The target was the sulfur carrier subunit of molybdopterin synthase, a small protein that supplies sulfur for molybdenum cofactor biosynthesis.

Target sequence: MQVTVLYFGVLKDMVGHRSSEMDLPEGLSVAGLVERHAAQLGSSGEFWDSIAVAVNQQYAKAEDVLHDGDEIALLPPVSGGLR

Starting minibinder, 94 residues: SGALEAIMREDLGILEEVARRYRRAGRLSEDDIDAIEEGLTLYRIIRNAFEEIRRKGAGVSEEALRRMERLLRMIGRLVFRLERIMKRQERENQ

Predicted complex (target, then binder):
Amino acid sequence: MQVTVLYFGVLKDMVGHRSSEMDLPEGLSVAGLVERHAAQLGSSGEFWDSIAVAVNQQYAKAEDVLHDGDEIALLPPVSGGLR
Amino acid sequence: SGALEAIMREDLGILEEVARRYRRAGRLSEDDIDAIEEGLTLYRIIRNAFEEIRRKGAGVSEEALRRMERLLRMIGRLVFRLERIMKRQERENQ
Repeated sequence: MQVTVLYFGVLKDMVGHRSSEMDLPEGLSVAGLVERHAAQLGSSGEFWDSIAVAVNQQYAKAEDVLHDGDEIALLPPVSGGLR
Repeated sequence: SGALEAIMREDLGILEEVARRYRRAGRLSEDDIDAIEEGLTLYRIIRNAFEEIRRKGAGVSEEALRRMERLLRMIGRLVFRLERIMKRQERENQ
């Protein structure tokens, strides 16, 4: 399935661009998407635990399943810098 | 809810800095335009999240709801004003 990922704040700097189109396995969860980014980009588990996720402009839960054509925003916390 | 309020404050601060740079320079830079476009997207997300919290009513004080509503209004006024400036500048460059 193909999705669009939007990067905000420090994530935009870490990735080097504000959006990506990604091919993902069917049935991947929000948590699964975050785990893939954590594996690729590094940083602490506490940082990634602090990331809020919106799917199609609505906050999503870790267990929510992603679908083809979804727009996913990764929203880092504002206070505490990278945390 | 505390996390949403913090996001609102940071977003407002970024947009206020864009506005200050614009007042000083008379033009929006490419970085300013990028920040405005991000701000428009984030405004929609924040608005939807706030509306859901209000509708469900769970776990958020009336005081916190009023603070977030004020922040959302401030963000909305500012980001849409900056959007109008951005679009005007784009027309003038054509």

The site on the target comprised nonpolar strand residues (Phe8, Ala54, Leu75), a basic pair (Lys12, Arg18), a loop bearing Gln57, Gln58 and Tyr59, and the C-terminal tail around Val78. The binder's first helix lay against the tail, and its second ran from the basic pair to Tyr59.

Every structure and binding outcome described here was computed, and none was measured. Each mutant was built from, and compared with, the parent, meaning the best design up to that point.

## Ala6Met

Ala6Met left predicted binding about the same, and the parent was retained. In helix 1, alanine had only grazed target Val78, whereas methionine rested against it. The added nonpolar contact brought no evident benefit.

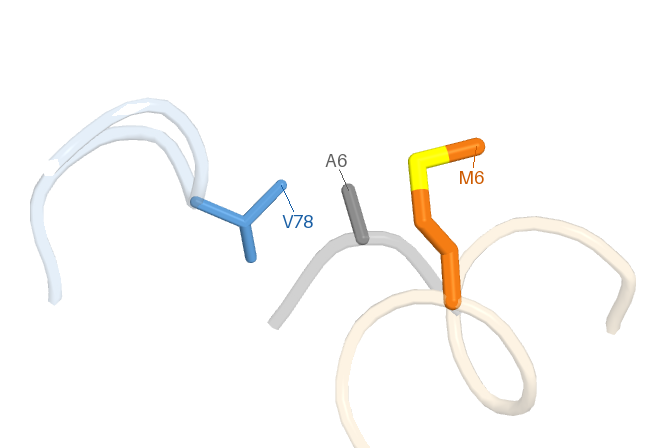
Ala6Met beside target Val78, with the old side chain in gray, the new one in orange and the target in blue. Dashes in these pictures mark polar contacts in a single prediction; the description keeps to bonds found in a majority of the models.

## Glu38Asp

Glu38Asp was predicted to strengthen binding and became the parent. On helix 2, glutamate had leaned on target Lys12 and formed a salt bridge with it. Aspartate, one methylene shorter, paired with both Lys12 and Arg18 and also met target Phe8. The shorter reach probably placed the charge better between the two basic groups.

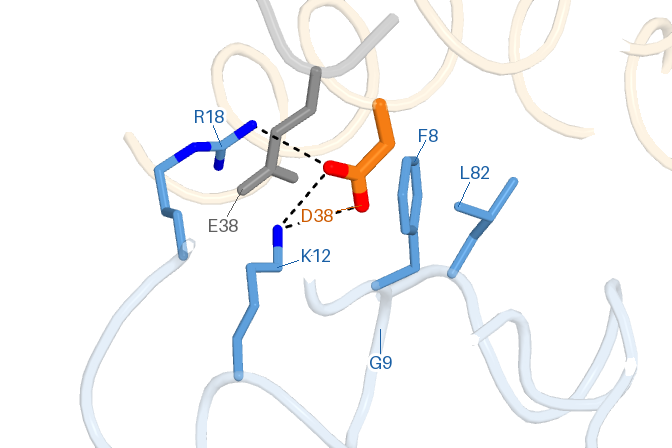
Glu38Asp with target Phe8, Lys12 and Arg18.

## Asp11Leu

Asp11Leu came out level with the parent and was not kept. The helix 1 aspartate had skimmed target Val78 and Leu82, and leucine skimmed only Leu82. Although binder Leu42 gained contact with target Phe8, position 11 seemed too peripheral to reward a hydrophobic side chain.

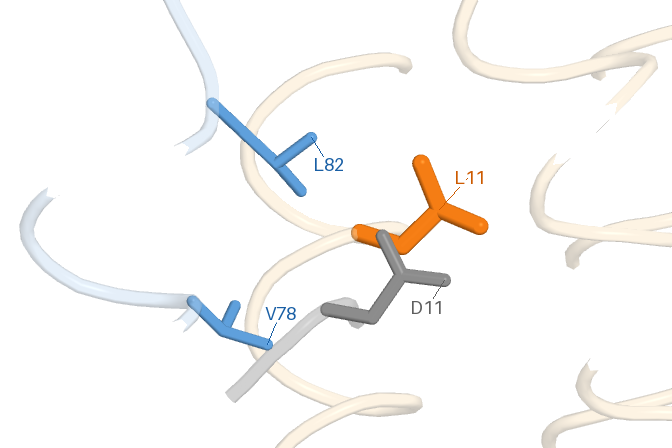
Asp11Leu with target Val78 and Leu82.

## Ile45Tyr

Ile45Tyr was strongly disfavored by the calculation. Isoleucine had sat on helix 2 against target Ala54, Gln57 and Tyr59. The mutant could not be placed reliably on the target, so its contacts were unknown, but the aromatic ring was plausibly too large for that space.

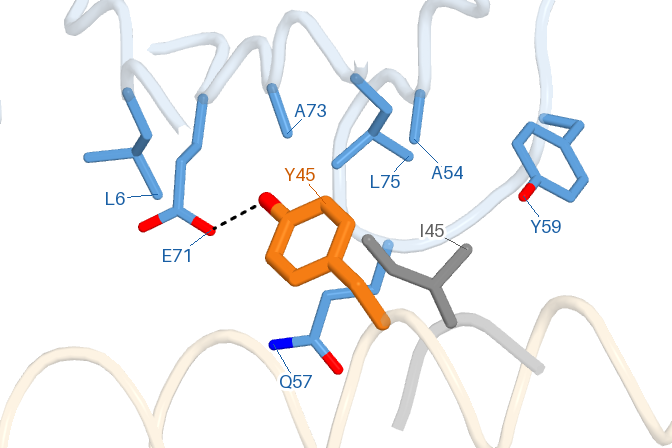
Ile45Tyr with target Ala54, Gln57, Tyr59 and Leu75.

## Ala3Glu

Ala3Glu gave a much better predicted binder, which became the parent. Neither residue at this helix 1 position held a stable contact with the target. Elsewhere, binder Ala6, Glu10 and Leu42 gained contacts with target Val78, Leu82 and Phe8, respectively. Glutamate can stabilize the N-terminal end of a helix and may have helped seat this one, though no direct contact explained the gain.

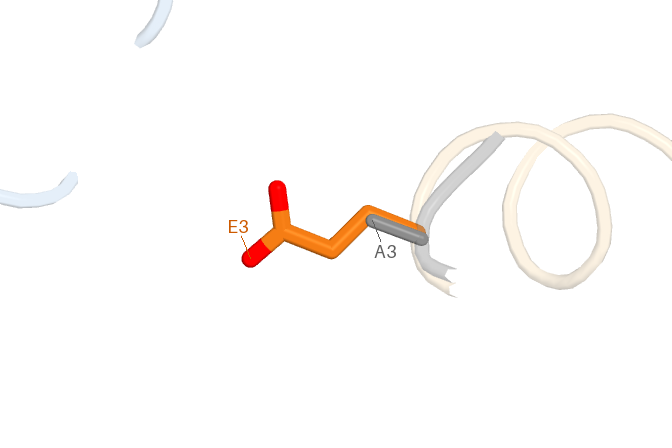
Ala3Glu, with the old binder overlaid on the new pose and no target residue near enough to draw.

## Asp38Ser

Asp38Ser came out far behind in the prediction. Serine still touched target Phe8 but lacked the salt bridges to Lys12 and Arg18. Packing was also lost between binder Asp34 and target Arg18, and between binder Leu42 and target Phe8. Taken with the glutamate comparison, this suggested that both charge and length mattered here.

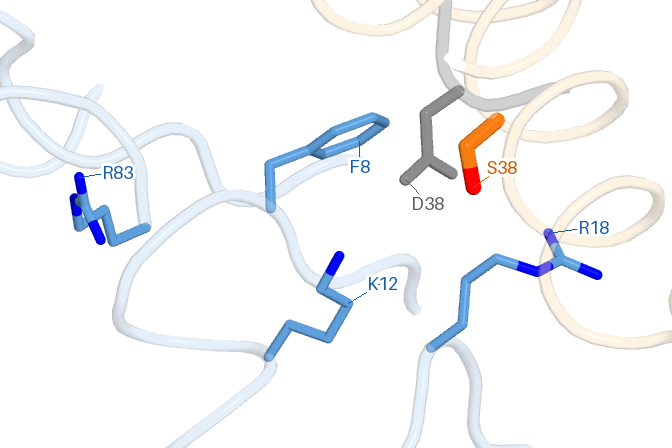
Asp38Ser with target Phe8, Lys12 and Arg18.

## Ala6Ser

Ala6Ser was predicted to weaken binding. Serine gave up alanine's contact with target Val78, and binder Ile7 and Glu10 lost their packing against target Val78 and Leu82, respectively. Binder Asp34 traded packing against target Arg18 for a salt bridge to Lys12. A hydroxyl probably suited the nonpolar valine poorly, loosening helix 1 from the tail.

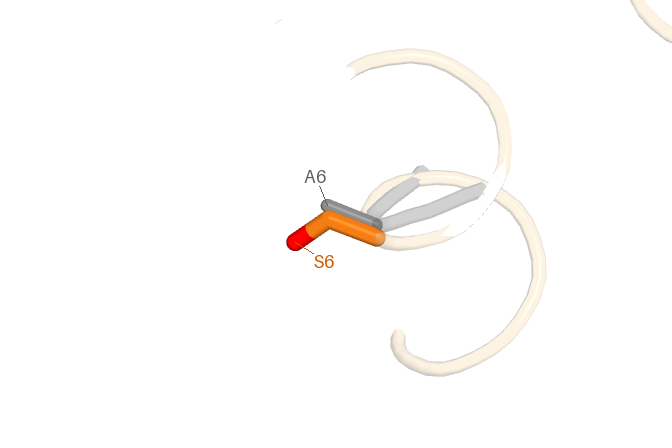
Ala6Ser, with the old binder superimposed on the new pose and no target residue within drawing range.

## Ala6Pro

Ala6Pro produced a far poorer predicted binder. Position 6 again lost target Val78, and new contacts elsewhere, including binder Asp11 with target Leu82 and binder Glu37 with target Arg18, did not compensate. Proline lacks a backbone amide hydrogen and may have distorted helix 1.

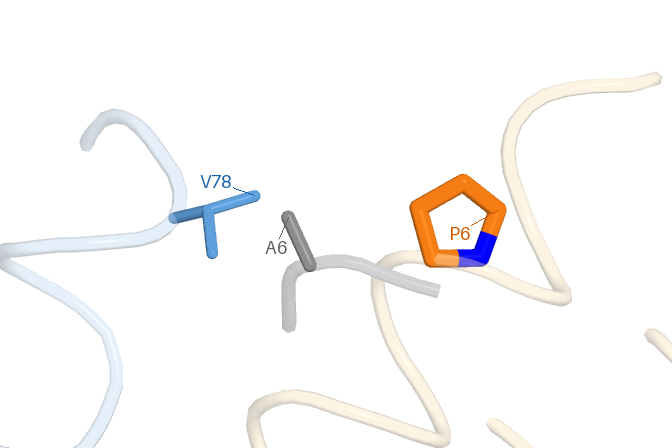
Ala6Pro with target Val78.

## Ile7Met/Arg44Lys

Ile7Met/Arg44Lys was favored by the calculation, and both mutations were carried forward. In helix 1, isoleucine had contacted target Val78 and Leu82, while methionine contacted Val78 and the strand residue Leu75. In helix 2, lysine lay against target Gln57 as arginine had. Binder Glu3 also gained target Pro77, and binder Glu10 lost target Leu82. Methionine's longer reach was a plausible contributor, but neither mutation was tested alone.

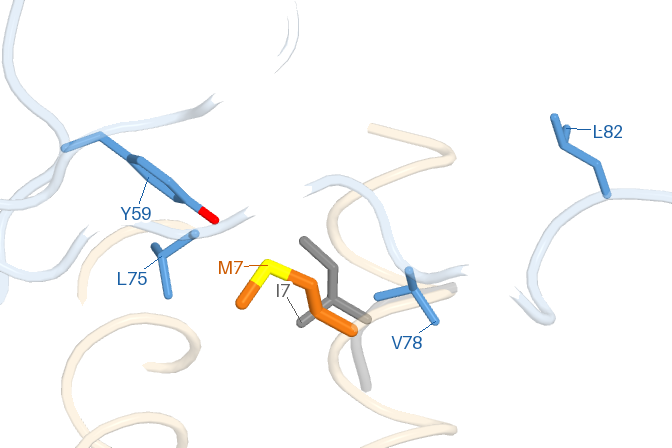
Ile7Met with target Tyr59, Leu75, Val78 and Leu82.

## Ile46Leu

Ile46Leu made no appreciable difference to predicted binding, so the parent stood. Isoleucine had no lasting target contact, and leucine only brushed target Tyr59, consistent with a helix 2 position at the margin of the interface.

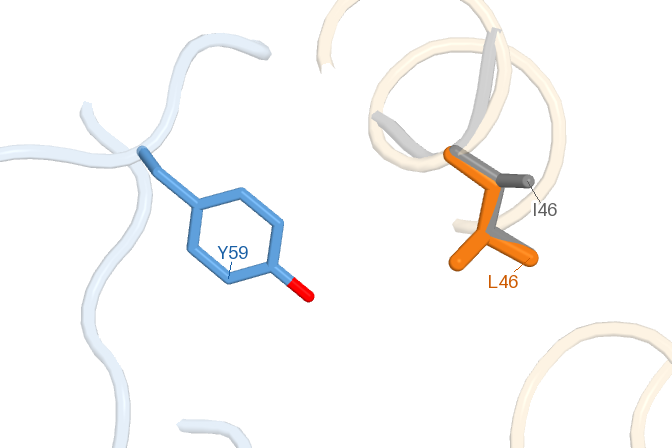
Ile46Leu with target Tyr59.

## Leu42Arg

Leu42Arg was predicted to weaken binding greatly. The helix 2 leucine had rested on target Phe8, and with arginine the calculation found no dependable arrangement of the complex. Burying a long, charged side chain at this nonpolar contact was the likely cost.

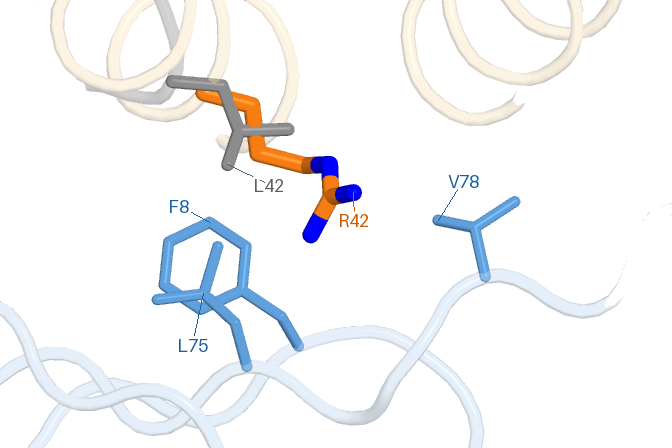
Leu42Arg with target Phe8, Leu75 and Val78.

## Glu3Met/Asn48Thr

Glu3Met/Asn48Thr fell far behind in the prediction. In the parent, Glu3 touched target Pro77 and hydrogen-bonded to the Val78 backbone, and methionine did neither. On helix 2, threonine preserved asparagine's contact with target Gln58 but not its hydrogen bond to the Gln57 backbone. Either loss could have mattered, and their effects could not be separated.

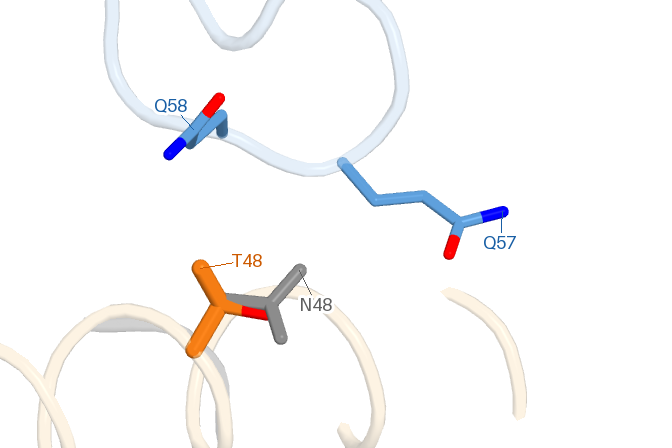
Asn48Thr with target Gln57 and Gln58.

## Ala49Ser

Ala49Ser was disfavored by the calculation. Both residues sat against target Tyr59 from helix 2, so the contacts did not explain the difference. A methyl group may have suited the aromatic ring, or the helix itself, better than serine's polar side chain.

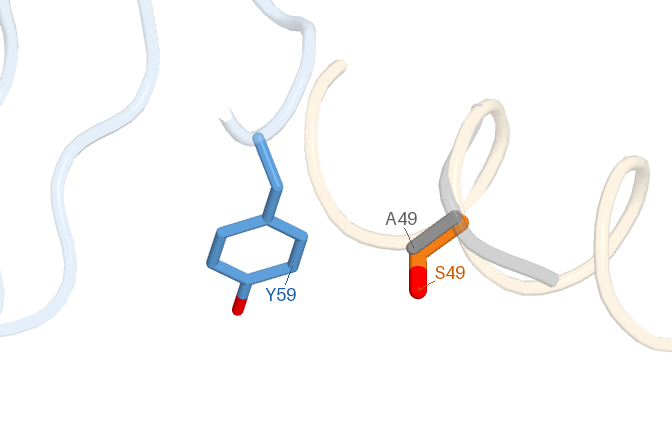
Ala49Ser with target Tyr59.

## Ile45Met

Ile45Met was a much poorer predicted binder. Methionine kept the contacts with target Ala54, Gln57 and Leu75, but exchanged Tyr59 for Ala73. Together with the tyrosine mutant, this suggested that hydrophobicity alone was insufficient and that the site preferred isoleucine's compact, branched shape.

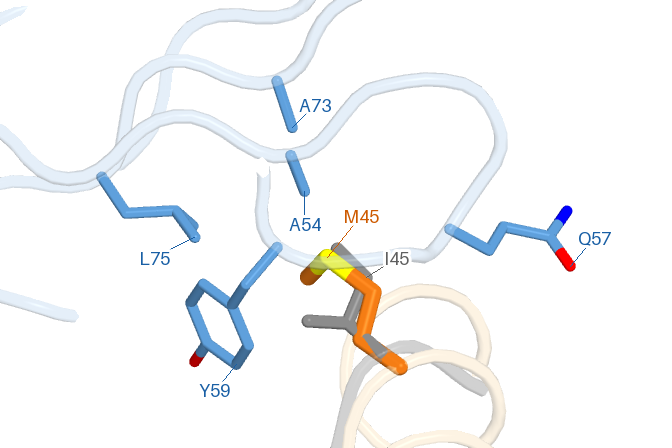
Ile45Met with target Ala54, Gln57, Tyr59, Ala73 and Leu75.

## Ala6Leu

Ala6Leu was about even with the parent in the prediction, and alanine stayed. Both side chains contacted target Val78. As with methionine earlier, a larger nonpolar, helix-compatible residue appeared to be tolerated without adding anything.

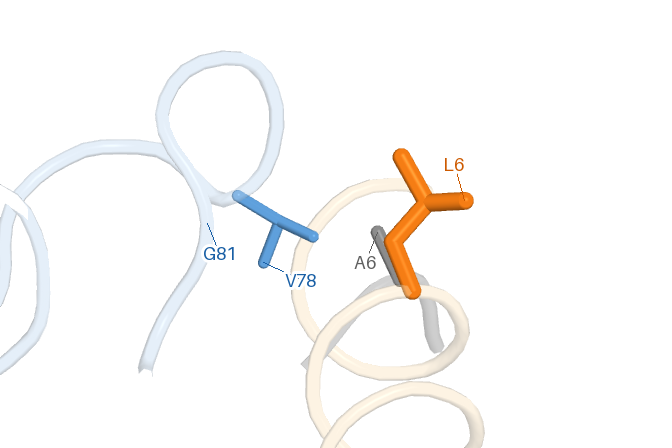
Ala6Leu with target Val78 and Gly81.

## Lys44Ile

The calculation strongly disfavored Lys44Ile. Isoleucine still met target Gln57, but farther along helix 2, binder Asp34 lost both its packing and its salt bridge with target Arg18. Removing the charge or adding a branch near the backbone may have shifted the helix, though the local contact offered no explanation.

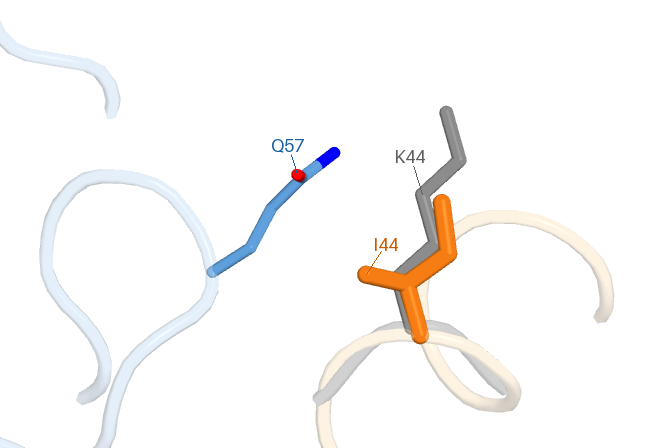
Lys44Ile with target Gln57.

## Leu42Ile/Asn48Leu

Leu42Ile/Asn48Leu was predicted to weaken binding sharply. Position 42 remained against target Phe8. Leucine at 48 touched target Gln57, but lost Gln58 and could not make asparagine's hydrogen bond. Binder Glu3 also lost target Pro77 and Val78, and binder Asp34 lost its packing with target Arg18. The missing bond at 48 echoed the threonine mutant, but altered branching at 42 could also have contributed.

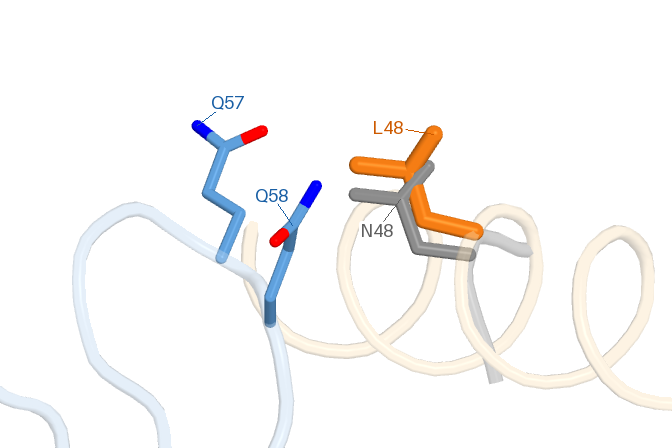
Asn48Leu with target Gln57 and Gln58.

## Glu3Leu/Glu52Asp

Glu3Leu/Glu52Asp came out behind in the prediction. Leucine made only glancing contact with target Val78, giving up glutamate's backbone hydrogen bond there and its contact with Pro77. Position 52, on helix 2, had no consistent target contact in either form. This pointed toward position 3, although the mutant did not isolate it.

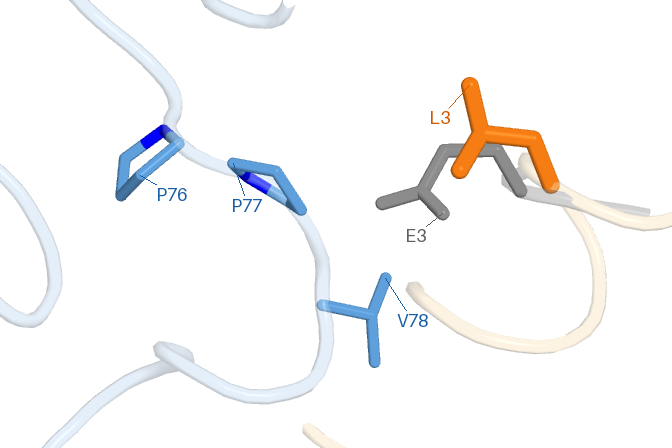
Glu3Leu with target Pro76, Pro77 and Val78.

## Lys44Ser

Lys44Ser gave a poorer predicted binder, with a smaller drop than isoleucine had caused. Serine still contacted target Gln57, leaving the result unexplained by contacts. Lysine and arginine are both long, positive and helix-favoring, and any of those traits may have mattered.

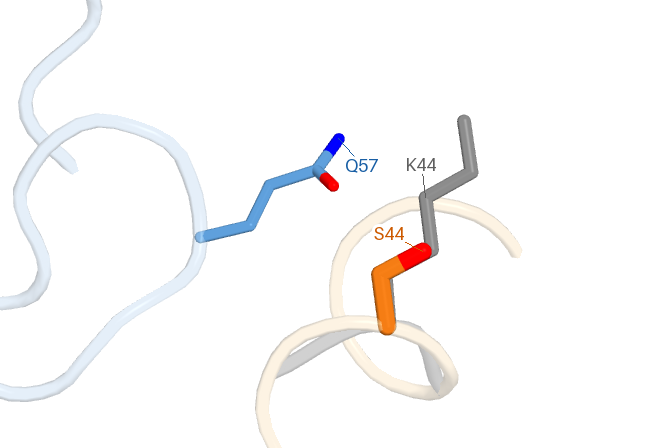
Lys44Ser with target Gln57.

## Overall result

The best design in the series was Ala3Glu/Ile7Met/Glu38Asp/Arg44Lys. It was a far better predicted binder than the start, and its interface was modelled with confidence.

Final sequence: SGELEAMMREDLGILEEVARRYRRAGRLSEDDIDAIEDGLTLYKIIRNAFEEIRRKGAGVSEEALRRMERLLRMIGRLVFRLERIMKRQERENQ

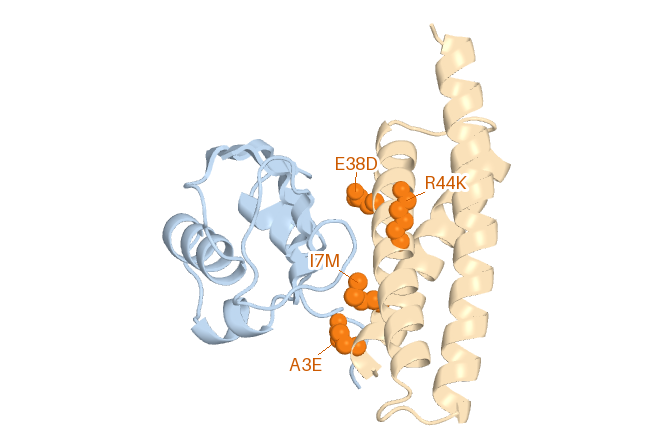
The final complex, with the target in pale blue, the binder in pale orange and side chains that differ from the start as orange spheres.

## What the target wanted

Helix 2 carried most of the interface. Opposite target Lys12 and Arg18, the predictions favored a short acid at binder position 38, alongside Asp34 and Glu37, which were never varied. In the middle they favored closely fitting nonpolar side chains: binder Leu42, beside Thr41, on target Phe8; binder Ile45 among target Ala54, Gln57, Tyr59 and Leu75; and binder Ala49 on target Tyr59. At target Gln57 they favored a long, basic residue at binder position 44 and a hydrogen-bonding asparagine at 48, the latter supported only by double mutants.

On helix 1, facing the target's tail, the predictions favored glutamate at 3 and a nonpolar, helix-compatible residue at 6, where alanine sufficed. Methionine at 7 reached target Leu75 and was favored jointly with lysine at 44. The substitutions tried at 11 and 46 made little difference.

The changes to avoid, according to the predictions, were loss of the charge at 38, arginine at 42, longer or bulkier side chains at 45, isoleucine or serine at 44, serine at 6 or 49, and proline at 6.